The target was a DUF3168 domain-containing protein from Weeksellaceae. Its binding site consisted mainly of a short strand and the largely looped, proline-rich stretch that follows it.

Target sequence: MKTFLEEIENKLKAKFAYVDENWGQLNLPQPPVKYPCALIDCDNAVYSNLSNDFRQEPTLRQEATINIELTIATLKITNTSANAPQLQRDKAWLIYELIEDAHKLLQGQIVGNGKLVRTGVRRVRRTDGMQEHRIVYTLAAHDV

Starting minibinder, 66 residues: SEAELRYRLMRAMARDDYPAFARIMKKLHEELGYPGPPTEAELRRRFKAMAKKFLAFLKRNPNRLQ

The predicted pose of the binder on its target:
């Protein structure tokens, strides 16, 4: 049986040359990835009672919110050749197109028994030749 | 296959097996278009840190290697 992570990975493969769970690949001196890449981190669940106001009965049922952090990265293109200024400009926008593509692939999708909802996007500043963004999704799962 | 090579790479890190890790990195570059090779000296120098980070990940994900 496929996990919800496998479902997310399969959707992302439509636009990313490398998709995997995040085990720290981008922090390595020679990341064993292809670009553009998408890395998935799902290392916690936050549980809450389904009765969050006084009308709800206390039960053993809980809602689990799974935080899924998607790290997307591509190589930052620097101008090292005079014969590629237009291609360089096109590639400078690539990371924003990838963010939009990930959103189209994931937002509102049902995986497992939950729906993915994007809650944040942030740039991660790097000192090397990569552009990195982090995209956070929530996936609510009942009775887990 | 690419999935198999990536799995074997993770197992090499889990075993602290640098020779296996280096061979797989070379295959990923030559056969599957992964970015160019690091020098062997640089890769060996950094392998312990790479394996340590991966072992920390496995601690959080104990069933990741099937």

None of these binders was made or assayed; all structures and binding effects were computed.

In the starting model, the binder's first helix faced target Y18, V19, D20 and W23, and the loop after its second helix lay against target P32, V33 and K34. The third helix and C-terminal tail covered target residues from D20 to P29. Each variant was compared with its parent, the best design up to that point, and mutations were carried forward only where stated.

For L32Y, the predicted binding outlook was positive. This second-helix position only grazed target K34, whether leucine or tyrosine. The new contacts arose elsewhere: binder M10 met target W23, binder E42 met target P29, and binder R46 hydrogen-bonded to the backbone of target N27. The benefit may therefore have been indirect. L32Y was carried forward.

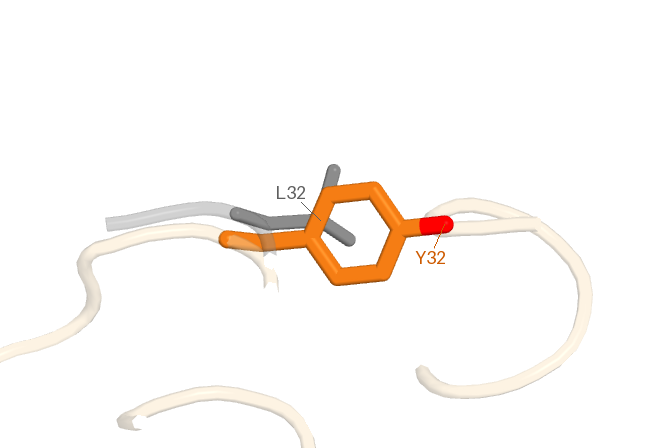
L32Y, with the old side chain gray and the new one orange; target residues, blue in the close-ups, are here too distant to be drawn. Dashes in these pictures mark polar contacts in a single prediction; the text follows the consensus of the predictions, so the two can differ.

Assuming the binder acquired K53Q/Q66S, the complex was expected to be about as stable as before. In the third helix, Q53 touched target G24 and L28 and hydrogen-bonded to the G24 backbone, where K53 had no lasting partner. Position 66 stayed free. The contacts gained with L32Y disappeared, possibly offsetting the new ones.

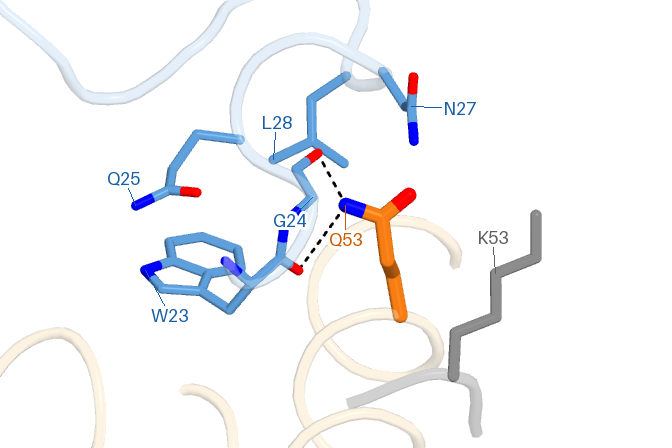
K53Q with target W23, G24, Q25, N27 and L28.

With Q66S alone, the modelled complex held together much as before. Neither side chain at the binder's C terminus engaged the target steadily, and the loss of a contact between binder M25 and target P32 carried no evident cost.

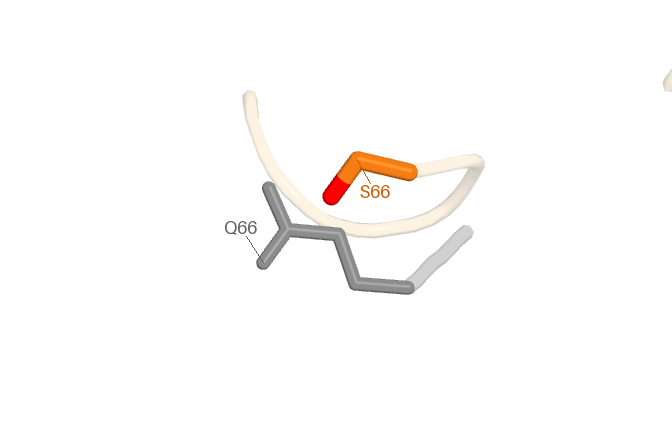
Q66S, with no target residue near enough to draw.

Under R6E, predicted binding was far worse. In the first helix, R6 had rested against target Y18, hydrogen-bonded to the V19 backbone and formed a salt bridge with D20. The variant could not be placed reliably. Glutamate cannot donate that hydrogen bond and would presumably repel D20.

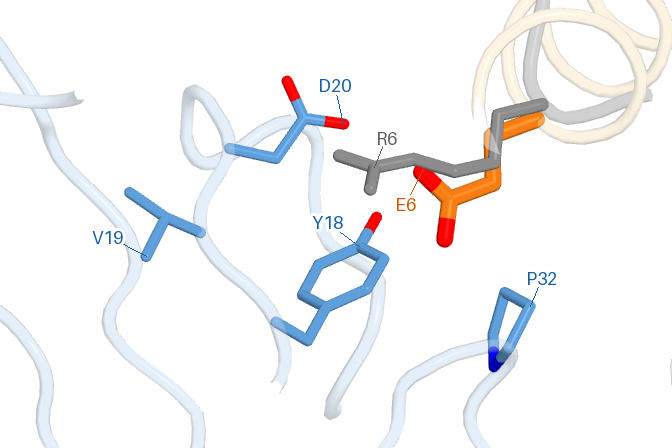
R6E overlaid on the parent's pose, with target Y18, V19, D20 and P32.

Per the model, Y34M probably lowered affinity sharply. From the loop after the second helix, binder Y34 had contacted target Y18, P32, V33 and K34. No dependable binding arrangement emerged with methionine, suggesting that a flexible chain could not replace a broad ring on this surface.

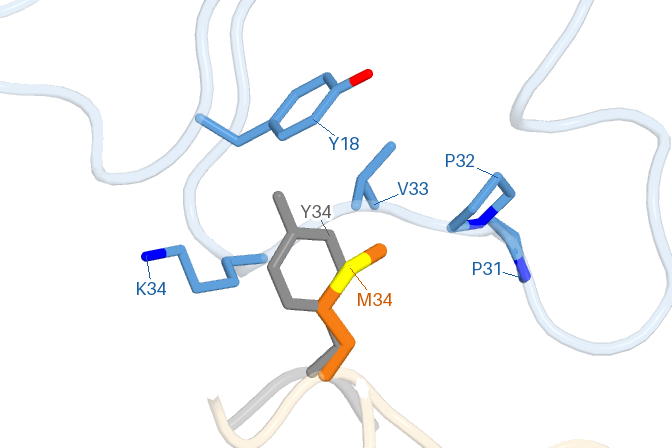
Y34M overlaid on the parent's pose, with target Y18 and P31 to K34.

The computed binding outlook for R64E was strongly negative. R64, in the binder's tail, had formed salt bridges with target D20 and E21. Reversing its charge left the binder's position uncertain, plausibly because another carboxylate now faced that acidic pair.

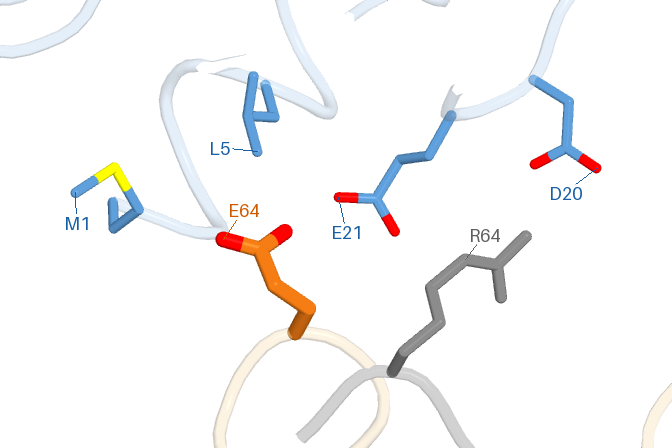
R64E overlaid on the parent's pose, with target M1, L5, D20 and E21.

Once the binder acquired M10H/E42M, the complex was predicted to be much less stable. M10 in the first helix had lain against target W23, and E42 in the third against target P29. The variant gave no trustworthy structure of the complex, and the damage could not be assigned to either mutation.

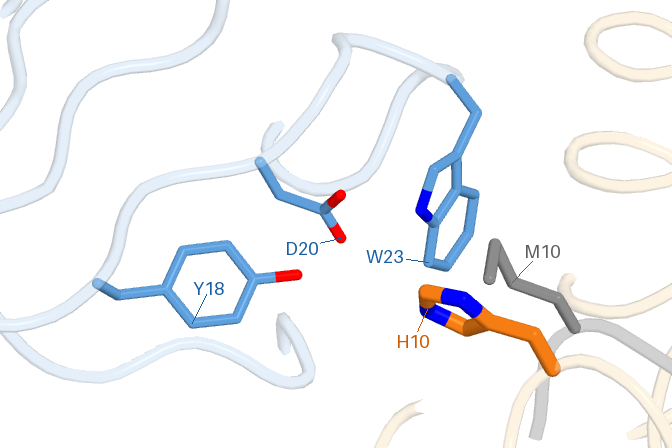
M10H with target Y18, D20 and W23.

Owing to R46P, the modelled complex weakened greatly. Binder R46 had hydrogen-bonded to the backbone of target N27 and leaned on P29, whereas the variant found no convincing placement. Proline lacks a backbone amide hydrogen and may have distorted the third helix.

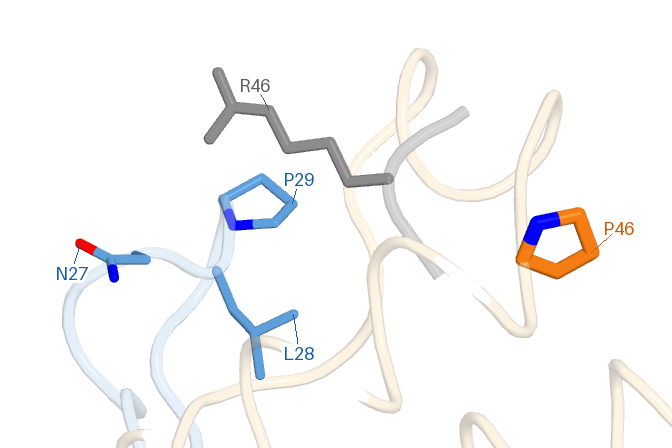
R46P overlaid on the parent's pose, with target N27, L28 and P29.

Under R46E, predicted binding was essentially unaffected. Glutamate kept the contact with target P29 but not the hydrogen bond to N27, and binder M10, E42 and M50 lost touch with target W23, P29 and G24, respectively. Tolerance of a charge reversal suggested that proline's cost had come from its backbone effects more than from losing arginine.

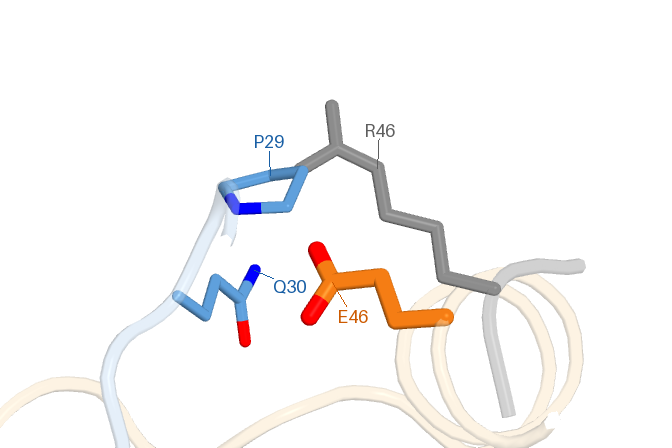
R46E with target P29 and Q30, the parent overlaid on the variant's pose.

According to the model, R6A probably reduced affinity severely. Alanine is too short to reproduce arginine's contacts with target Y18, V19 and D20, and the binding mode became uncertain. Since no negative charge was introduced, losing those contacts appeared sufficient to harm this parent.

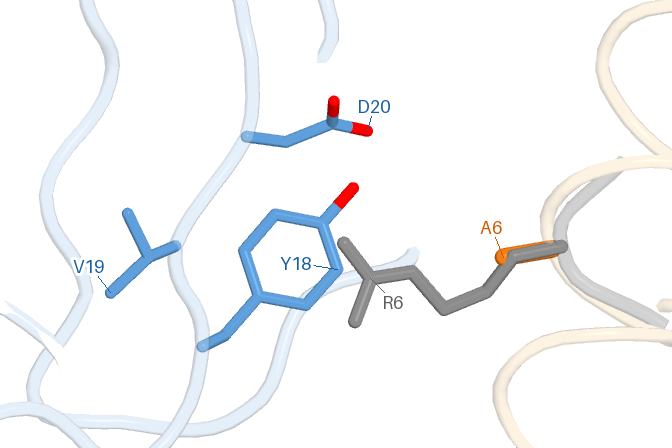
R6A overlaid on the parent's pose, with target Y18, V19 and D20.

For Y34L, the predicted outlook was strongly negative. Tyrosine had spanned target Y18 and P32 to K34, but with leucine no reliable complex was obtained. As with methionine, hydrophobicity alone seemed a poor substitute for the ring's reach and flat shape.

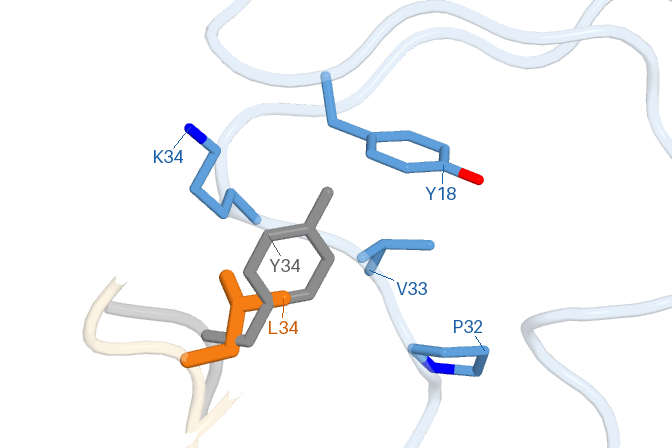
Y34L overlaid on the parent's pose, with target Y18, P32, V33 and K34.

Assuming the binder acquired M10K/K53Q, the complex was expected to be more stable. Position 10 exchanged its contact with target W23 for a salt bridge to D20, and the previously unengaged position 53 hydrogen-bonded to the backbone of target G24. Binder Y32 gained a backbone hydrogen bond to target K34, while binder P35, E42 and R46 lost contacts with target Y35, P29 and N27, respectively. K53Q had brought no gain alongside Q66S, which hinted that the lysine beside the acidic strand mattered, although M10K was never examined alone. Both mutations were carried forward.

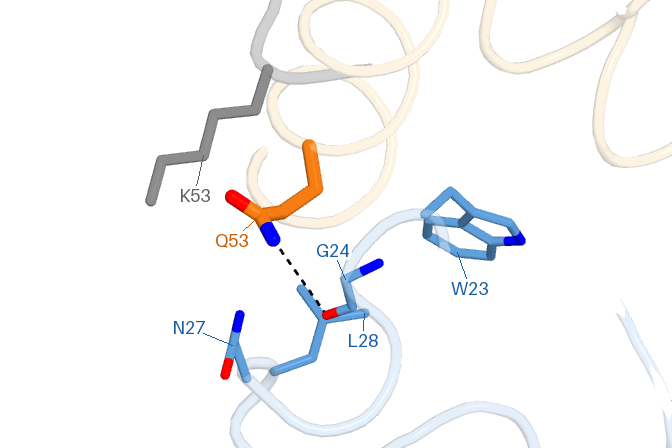
K53Q with target W23, G24, N27 and L28, the parent overlaid on the variant's pose.

Owing to A51R, the modelled complex strengthened. Neither alanine nor arginine at this third-helix position made persistent contact with the target, and binder Q53 lost its hydrogen bond to target G24. The contacts did not explain the gain. A51R was carried forward.

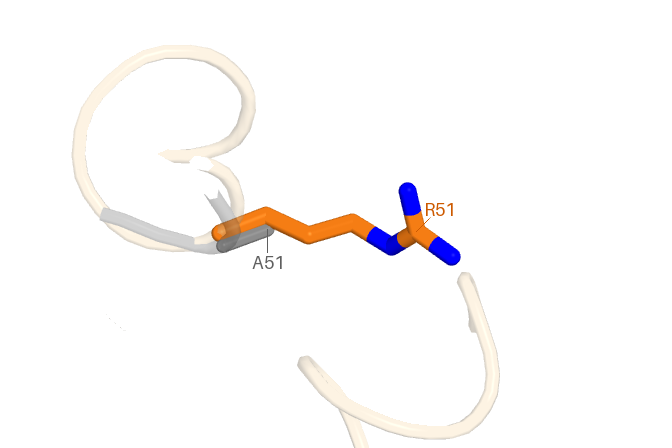
A51R, with no target residue near enough to draw.

Under F57H, predicted binding was about the same. In the third helix, F57 had lain against target E21, N22 and W23. Histidine kept E21 and W23, gave up N22 and added a hydrogen bond to E21, while binder R6 lost its packing against target D20. The smaller, polar ring apparently made an even trade.

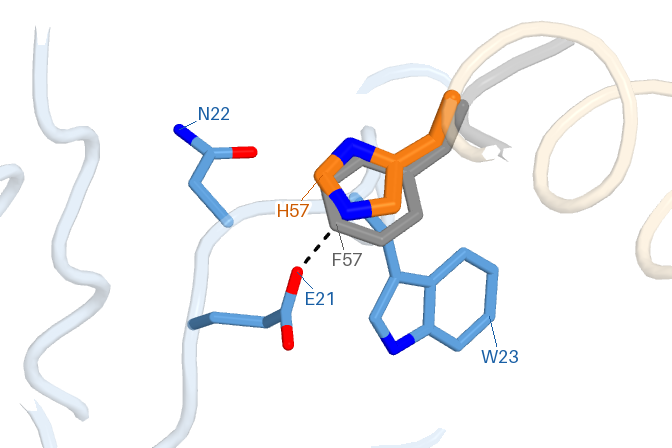
F57H with target E21, N22 and W23.

Per the model, R6L/K26R probably left affinity little changed. Binder L6 still touched target Y18 but lost arginine's contacts with V19 and D20, and binder R46 parted from target Q30. Position 26, in the second helix, remained unengaged. The contrast with R6A and R6E may reflect leucine's ability to cover Y18, or the presence in this parent of K10 to pair with target D20. A contribution from K26R was not excluded.

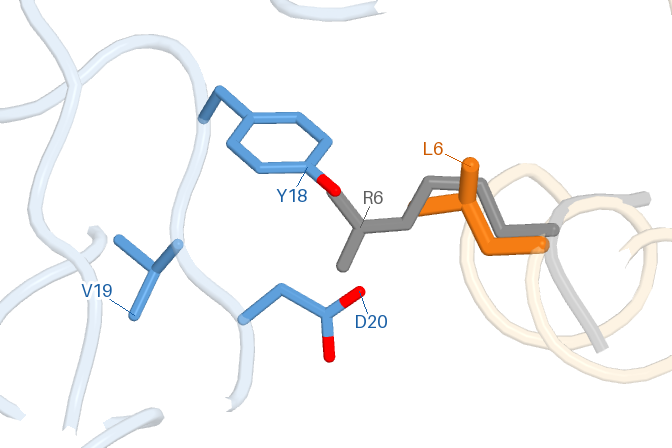
R6L with target Y18, V19 and D20.

The computed binding outlook for Y34E was negative. Glutamate only brushed target P32 and V33 and lost tyrosine's contacts with Y18 and K34. Binder R6 also let go of target V19 and D20. A charged group seemed ill suited to this largely nonpolar patch, again pointing to a need for the ring.

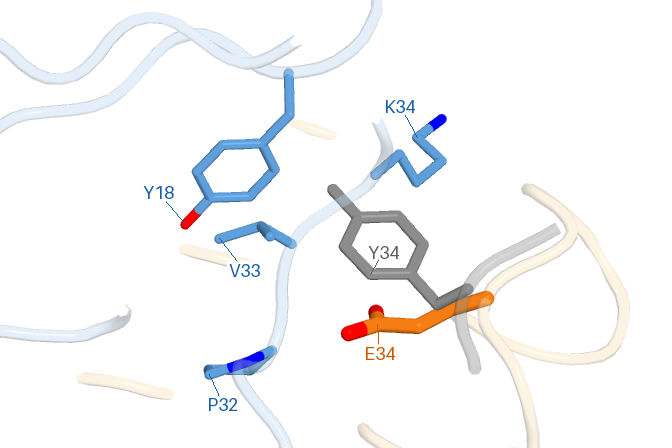
Y34E with target Y18, P32, V33 and K34.

With N63D in the binder, the complex was expected to be about as stable as before. This tail position had no regular target partner as either amide or acid, which probably explained why a negative charge was tolerated right beside binder R64.

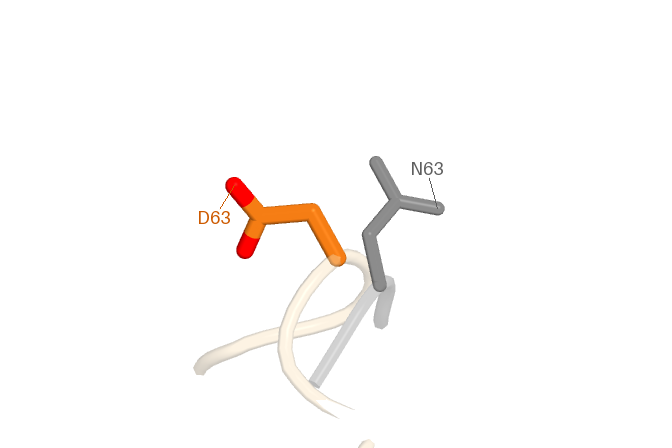
N63D, with no target residue near enough to draw.

Owing to E2Y/R64N, the modelled complex weakened greatly. In the first helix, E2's salt bridge with target K34 gave way to a glancing contact with target Y18. In the tail, N64 hydrogen-bonded to target E21 in place of arginine's salt bridge and packing. Binder R6 and K10 gained salt bridges with target E9 and E21, respectively, while binder Y34 and R46 lost packing against target V33 and Q30. Removing charge pairs at both ends of the binder was a plausible cause, but the mutations' shares could not be separated.

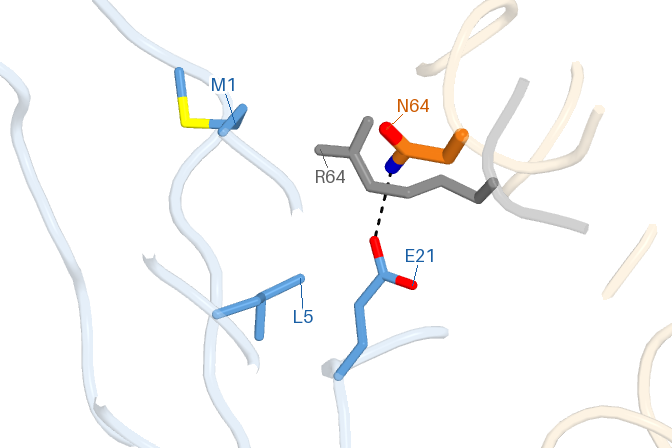
R64N with target M1, L5 and E21.

The best design overall carried M10K/L32Y/A51R/K53Q. It was predicted to bind far better than the starting design, and its interface was modelled with confidence.

Final sequence: SEAELRYRLKRAMARDDYPAFARIMKKLHEEYGYPGPPTEAELRRRFKAMRKQFLAFLKRNPNRLQ

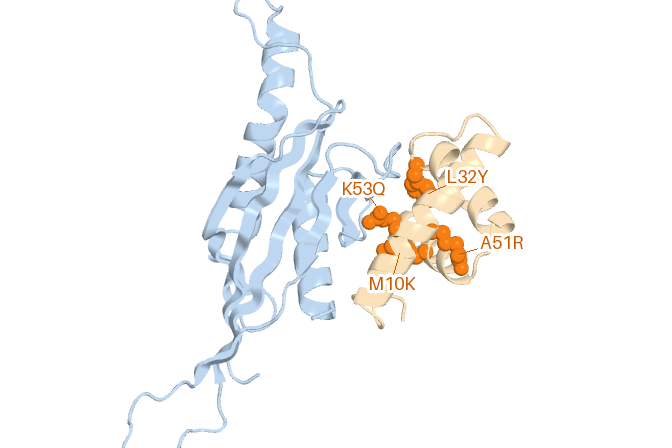
The whole final complex, with the target pale blue, the binder pale orange and side chains that differ from the start as orange spheres.

Overall, the predictions favored a binder that combined aromatic packing with positive charge facing target D20 and E21. Tyrosine at binder position 34 covered target Y18 and P32 to K34, and methionine, leucine and glutamate all fell short. Binder K10 and R64 paired with the acidic strand. Position 6 called for a side chain able to cover target Y18, either arginine or, in a variant also bearing K10 and R26, leucine. Binder M13, Q53, F54 and F57 surrounded target W23, with histidine acceptable at 57, and binder E2 paired with target K34.

The predictions also favored Y32 and R51 in the binder, for reasons their direct contacts did not establish, and tolerated the changes at 63 and 66. They argued against acidic residues at binder positions 6, 34 and 64, against shortening position 6 to alanine, and against proline at position 46 in the third helix.